A lone tryptophan, with a leucine beside it on the same strand, stood among many arginines at the binding site of the target, an RNA 2',3'-cyclic phosphodiesterase from a Planctomycetota bacterium. Facing it was an acidic, helical minibinder of 84 residues. Every structure and every verdict on binding here was computed, not measured.

Target sequence: MTKRAIDRDHRSRQRPMRLFCALHPAIDEARTLLESLQALDPLPAHRRTPLEQVHMTVLFIGDVSTRDLDDVKRSVERAAMAVEPFSWQPDQIISMPRRGPVRTVAAVGPSSSALDELNRRLMQRLARRSNRRAFLPHMTLARLTPPQSGIAVDQPVSLGPYSFQSVQLMQSWLRPTGAEHQSVLEATLGG

Starting binder: MTEEEEVEEFNRKASEILDLIEDLVGETELLIALQEAPDQEDFLSDIAEIFKNPKYLIDEDEDDDIPSDEELEEAVKKIEKILK

Backbone model:
């Protein structure tokens, strides 16, 4: 029985796959995004997002077993095929959250019909629950270390536009030395 | 426990905590920050702030479906238990 041989994959599930779908700027674009922090008033102690990790999360999926990975990949591919390549233009740098100590500083900008459609299609196939809150497109640029009260960032900017041709299924893994991001699939928009 | 097994255990606990918070309050700015934590220390630092004031779990926006103080306190106890 072939199913019994496949079940041996569960013995390797010691490493859960925490997955998310992301859009990545080109490296030069990510550099420009990170450099935009220089236009702000000086931030408290912080760490900048590593250049290669600057991204927009479109959907956080969470833990997926290795058995389900192929189904997740197919869902991402099908969602990507339905959405033509598009651009995004951030128009503010803001601090988050607004309630409690500030933890992050991110570039934000308006969504678009294509970006909303990508988010919607990914949610329909992969989200654990229906989310009634609006999707906020953002790219985290810095994290305060430690979080700080009494600070707020809300700075208009003119960045981008940044064009996206694909969406990536990413795995995240928290090590003591930093987050590890690994691309599991790159799905072409408009496929 | 080996070093790699400790990292796996931490990530399993982090995922369990993320699921608990999402089920309680939905996709809030705090949940987004936790999902995007750059390492274990930053993840735990954000959790420690929730222990100081459980109301940090909810956004400032008015939402009729926000948890009661008792539900927030219960969630904090569950998070603390997961971390042990």
């Amino acid at each position: 029985m072939t199913k019994r041989a496949i079940d041996r994959d569960h013995r390797s599930r010691q490493r859960p796959m925490r997955l998310f779908c992301a859009l990545h700027p080109a490296i030069d674009e990510a550099r420009t995004l990170l450099e935009s922090l220089q236009a702000l008033d000086p931030l408290p102690a912080h760490r900048r997002t590593p250049l290669e990790q600057v991204h927009m999360t479109v959907l956080f999926i969470g833990d997926v077993s290795t058995r389900d990975l192929d189904d997740v990949k197919r869902s991402v591919e099908r969602a990507a095929m339905a959405v033509e390549p598009f651009s995004w233009q951030p128009d503010q740098i803001i601090s988050m959250p607004r309630r409690g100590p500030v933890r992050t500083v991110a570039a934000v900008g308006p969504s678009s019909s294509a970006l909303d459609e990508l988010n919607r299609r990914l949610m329909q196939r992969l989200a654990r629950r229906s989310n009634r809150r609006a999707f906020l497109p953002h790219m985290t640029l810095a994290r305060l270390t430690p979080p700080q009260s009494g600070i707020a960032v809300d700075q208009p900017v003119s960045l981008g536009p940044y064009s996206f041709q694909s969406v990536q299924l990413m795995q995240s893994w928290l090590r003591p030395t930093g987050a590890e991001h690994q691309s599991v699939l790159e799905a072409t928009l408009g496929g | 426990m080996t070093e790699e097994e400790e990292v796996e255990e931490f990530n399993r606990k982090a995922s369990e905590i993320l699921d608990l918070i999402e089920d309680l309050v939905g996709e809030t700015e705090l949940l987004i920050a936790l999902q995007e934590a750059p390492d274990q220390e930053d993840f735990l630092s954000d959790i420690a702030e929730i222990f100081k004031n459980p109301k940090y779990l909810i956004d400032e926006d008015e939402d009729d479906d926000i948890p009661s103080d008792e539900e927030l306190e219960e969630a904090v106890k569950k998070i603390e238990k997961i971390l042990k």

Each design made swaps in the baseline, the best binder sequence up to that point.

## Design 1: L18W

Binder L18, on helix 1, rested against target F60. Scoring of L18W placed its predicted binding about level with the baseline. The tryptophan kept that contact and also reached target R18, but binder D23 lost its links to target R128 and R129, so gains and losses may have cancelled.

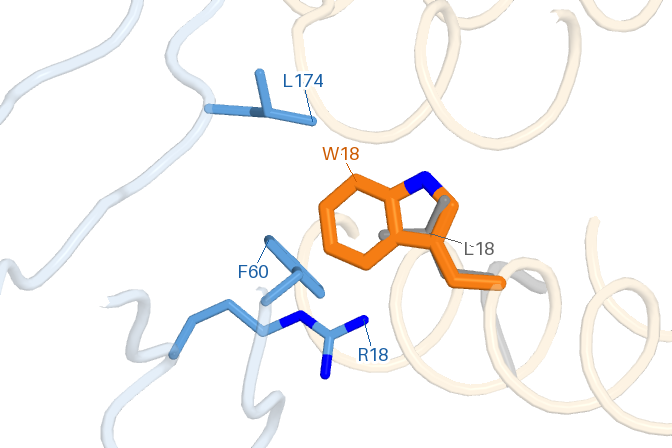
L18W beside target R18, F60 and L174, with the old side chain gray, the new one orange and target residues blue. Dashes in these pictures mark polar contacts in a single prediction; the text follows the consensus of the predictions, so the two can differ.

## Design 2: S15P and E27W

Binder S15, on helix 1, hydrogen-bonded to target R18 and D63, and loop residue E27 to target N131. Checked in silico, S15P with E27W looked like a large downgrade. The binder could not be placed reliably. Proline may have disrupted the helix, though neither swap was tested alone.

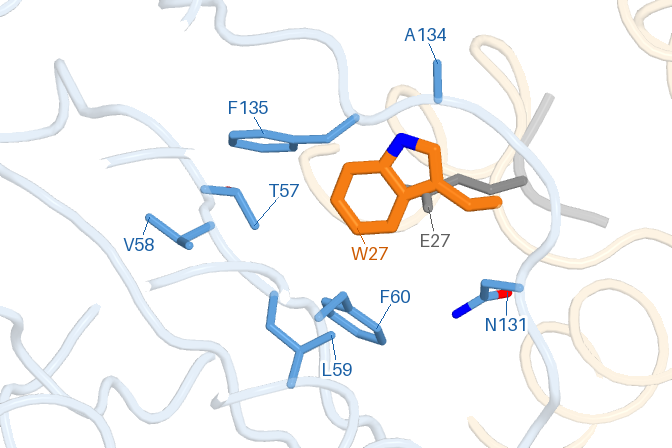
E27W with target residues including F60, N131 and F135.

## Design 3: E22Q

Binder E22, on helix 1, formed a salt bridge with target R128 and touched R129. Scoring E22Q suggested essentially unchanged binding. Glutamine lost the charge pair but still lay against R128 and kept the backbone hydrogen bond to R129, so this charge seemed dispensable.

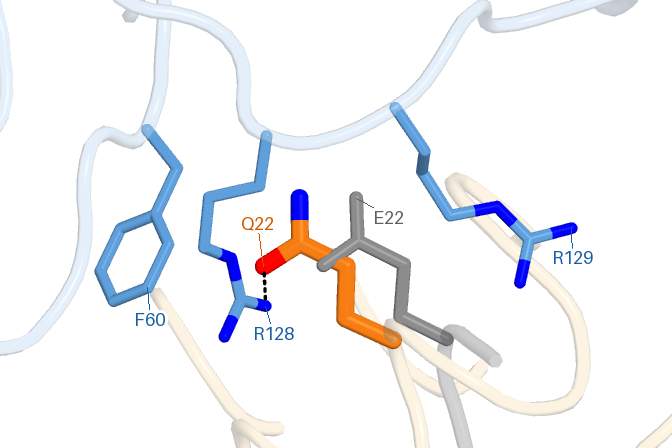
E22Q with target F60, R128 and R129.

## Design 4: S45G

Binder S45, on helix 3, only grazed target P147. Our calculations indicated that S45G was roughly neutral toward complex formation. Glycine made no lasting contact, and there had probably been little to lose.

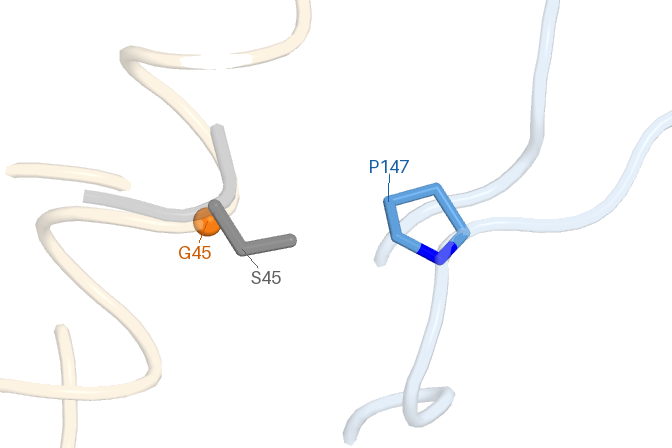
S45G with target P147.

## Design 5: E29L and A33L

On helix 2, binder E29 touched target P97 and held R98 by a salt bridge and a hydrogen bond. Binder A33 lay against target R103, its backbone bonded to target R143. Scoring of E29L with A33L placed predicted binding below the baseline.

Neither leucine found a steady partner, and the binder shifted. Lost charge pairing at 29, crowding at 33, or both could have been responsible.

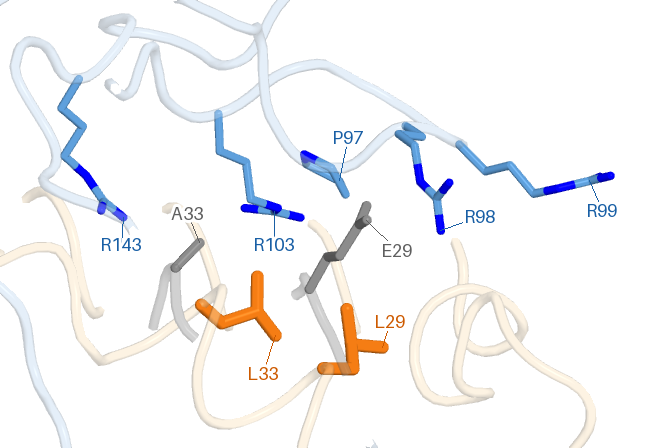
E29L and A33L with target P97, R98, R99, R103 and R143.

## Design 6: V7W and Q40Y

Binder V7, on helix 1, touched target W173 and P176. Binder Q40, on helix 3, lay along target L174 to P176 and hydrogen-bonded to the L174 backbone. In silico, V7W with Q40Y looked like a downgrade.

The tryptophan kept only P176, the tyrosine lost the hydrogen bond, and binder F10 came off target L174. This stretch may have lacked room for one or both rings.

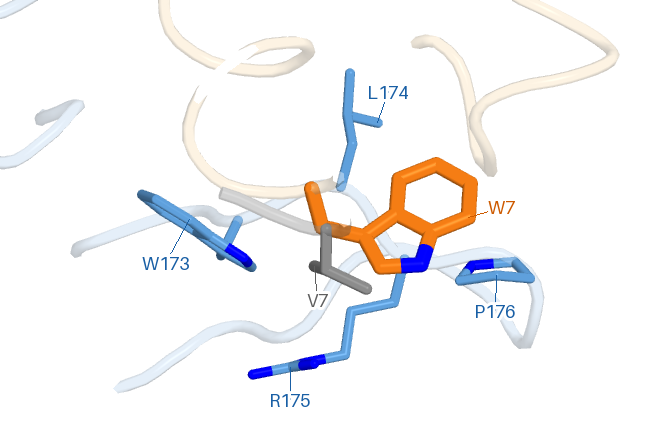
V7W with target W173, L174, R175 and P176.

## Design 7: E8D and T28E

Binder E8, on helix 1, leaned on target R15 and W173, while loop residue T28 brushed target R133. Scoring E8D with T28E suggested better binding, and this design replaced the starting sequence as the baseline.

The shorter D8 formed a salt bridge with R15, and E28 settled against R133. Both acids plausibly suited their arginines, but their contributions could not be separated.

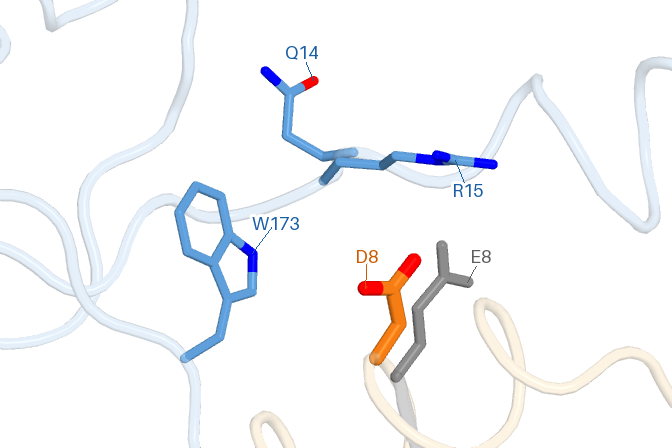
E8D with target Q14, R15 and W173.

## Design 8: F43Y

Binder F43, on helix 3, packed against target L174. Our calculations indicated that F43Y disfavored complex formation. Tyrosine kept that contact, while others came and went, with binder D39 losing target T177 and G178. A hydroxyl may have been costly to bury beside leucine, although the contacts gave no clear explanation.

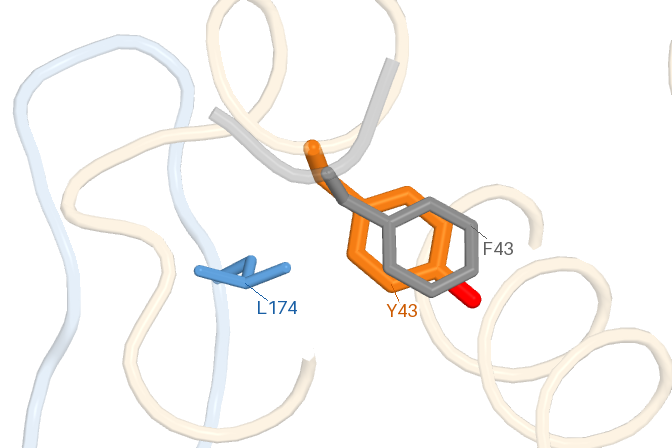
F43Y with target L174.

## Design 9: S15N

In this baseline, binder S15 hydrogen-bonded only to target D63. Scoring of S15N placed its predicted binding above the baseline, and the swap was kept.

Asparagine bonded to target R18 and the backbone of target M17 while still touching D63. Its amide, which both donates and accepts hydrogen bonds, probably bridged these partners better than the shorter serine could.

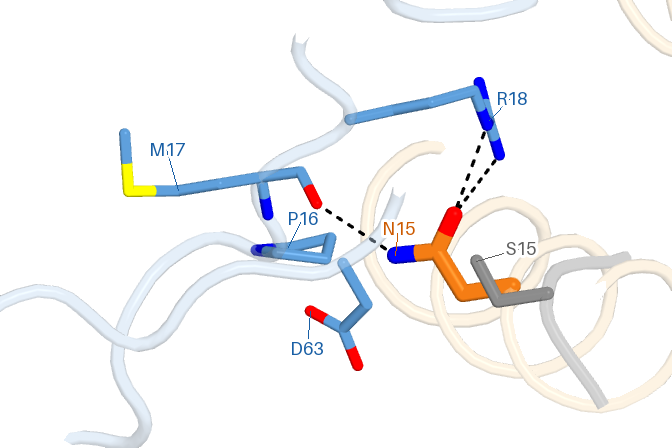
S15N with target P16, M17, R18 and D63.

## Design 10: E28S and Q35R

Binder E28 now formed a salt bridge with target R133, and Q35, on binder helix 2, rested on target F60. Checked in silico, E28S with Q35R looked like an upgrade, and both swaps joined the baseline.

S28 had no steady contact, but neighboring E27 took up a place against R133. R35 stayed on F60, where its positive charge might have favored the aromatic ring. Either swap could have driven the gain, but the salt bridge at 28 was evidently not essential.

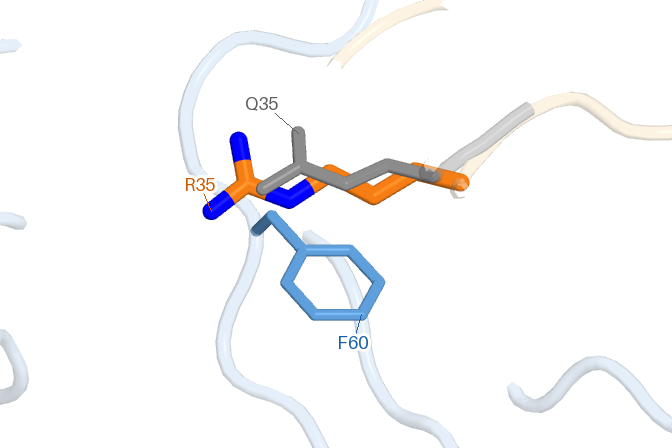
Q35R with target F60.

## Design 11: E60D

Binder E60, in a loop, only skimmed target R98 and R99. Scoring E60D suggested little change in binding. Aspartate remained peripheral. Binder D61 gained a salt bridge to R99 while binder N15 lost its bond to target M17, possibly an even trade.

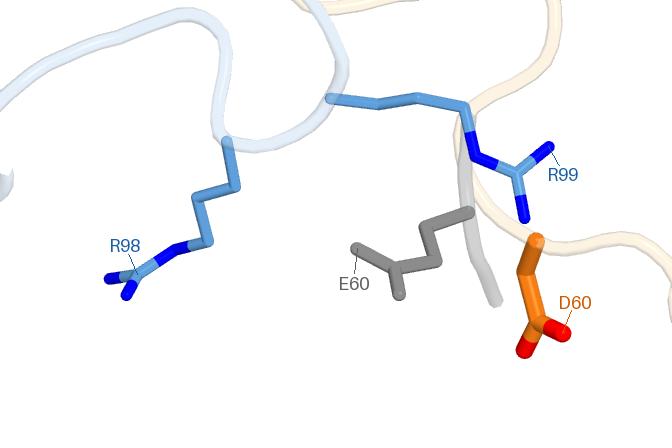
E60D with target R98 and R99.

## Design 12: E4S

Binder E4, early in helix 1, formed salt bridges with target R15 and R175. Our calculations indicated that E4S was about neutral toward complex formation. Serine hardly reached R15. The lost bridges may have been worth little, or been offset by a new one between binder D64 and target R132.

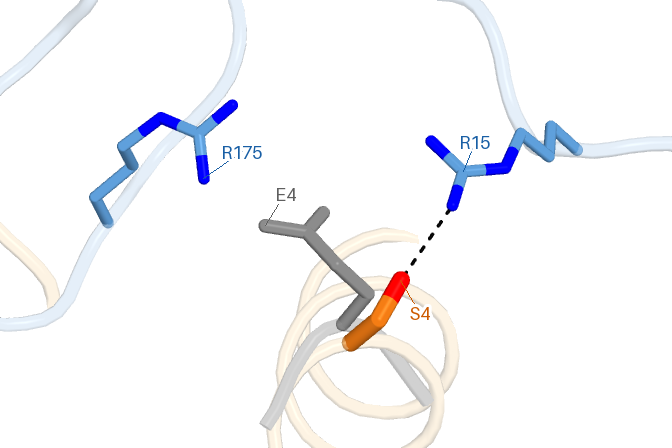
E4S with target R15 and R175.

## Design 13: D63Y

The binder's own D63, in a loop, had no steady target partner. In silico, D63Y looked like a wash. Tyrosine found no partner either, which suggested that the position lay outside the working interface.

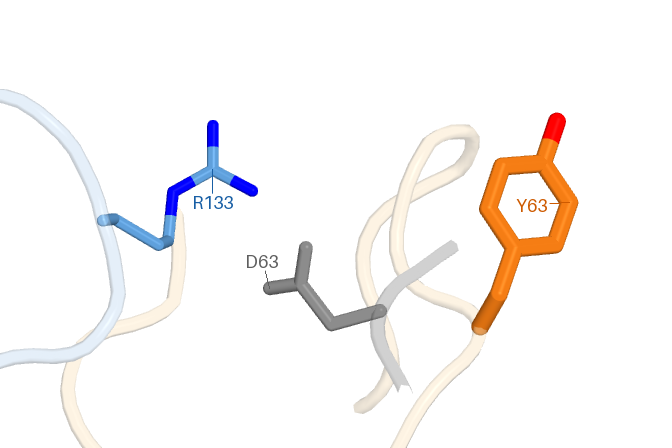
Binder swap D63Y with target R133.

## Design 14: D8E and E80K

Binder D8 touched target R15 and P16 and formed a salt bridge with R15. Binder E80, on helix 4, made no lasting contact. Scoring D8E with E80K suggested poorer binding.

E8 kept the bridge but lost P16, and binder N11 and R12 lost hydrogen bonds to target R18 and Q14, respectively. The longer acid may have unsettled this network, in keeping with design 7. K80 stayed clear of the target, but its positive charge could also have hurt against so basic a site.

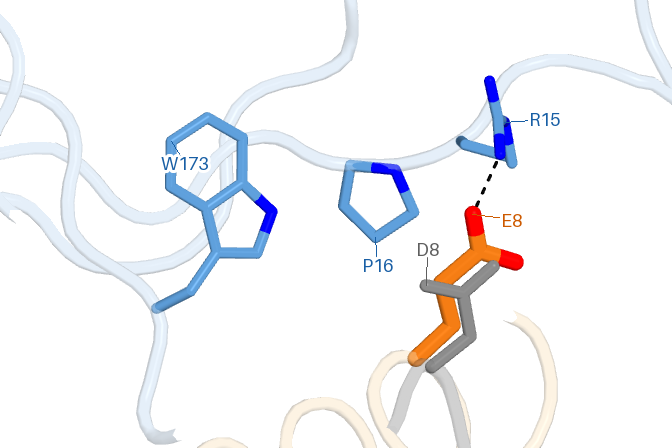
D8E with target R15, P16 and W173.

## Design 15: P38G and D39S

In the loop after helix 2, binder P38 touched target R47 and R143 and shared a backbone hydrogen bond with target A179. Binder D39 formed a salt bridge with R47 and touched target G178. Scoring of P38G with D39S placed predicted binding about level with the baseline.

The backbone bond survived, and S39 lay against target T177 and G178. A new backbone bond between binder E41 and target P176 may have helped offset the lost arginine contacts.

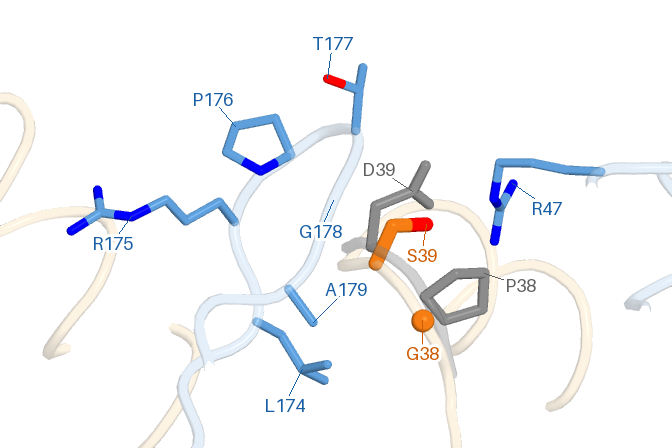
P38G and D39S with target residues including R47, T177, G178 and A179.

## What the predictions favored

Design 10 was the best overall, with a confidently modelled interface and far better predicted binding than the start. Its net swaps were E8D, S15N, T28S and Q35R.

Final binder: MTEEEEVDEFNRKANEILDLIEDLVGESELLIALREAPDQEDFLSDIAEIFKNPKYLIDEDEDDDIPSDEELEEAVKKIEKILK

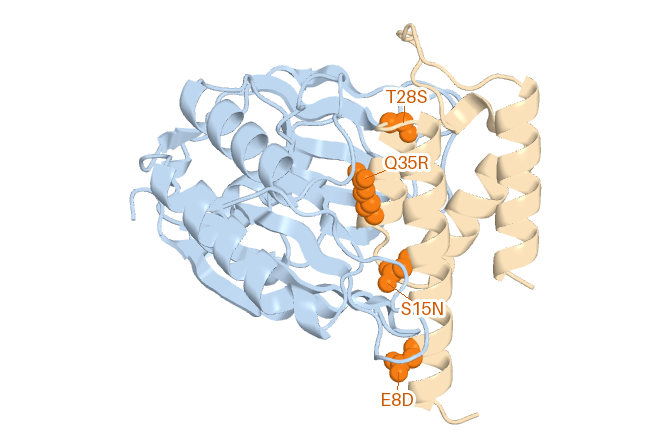
The final complex, with the target pale blue, the binder pale orange and side chains that differ from the start as orange spheres.

On binder helix 1, the predictions favored compact polar side chains against target R15 to R18: aspartate at 8 and asparagines at 11 and 15. Of the retained swaps, only S15N was shown to help alone. Binder F10, F43 and Q40 surrounded target L174, offering nonpolar rings to its side chain and an amide to its backbone.

Binder acids E29 and D46 met target arginines, small A33 sat against target R103, and R35 lay on target F60. Binder E36 bonded to target H138 and T140, though like F10, N11 and D46 it was never varied. Acids at 4, 22, 39, 60 and 63 appeared replaceable.

The predictions disfavored tyrosine at 43 and four pairs of swaps: large aromatics at 7 and 40, leucines at 29 and 33, glutamate at 8 with lysine at 80, and above all proline at 15 with tryptophan at 27.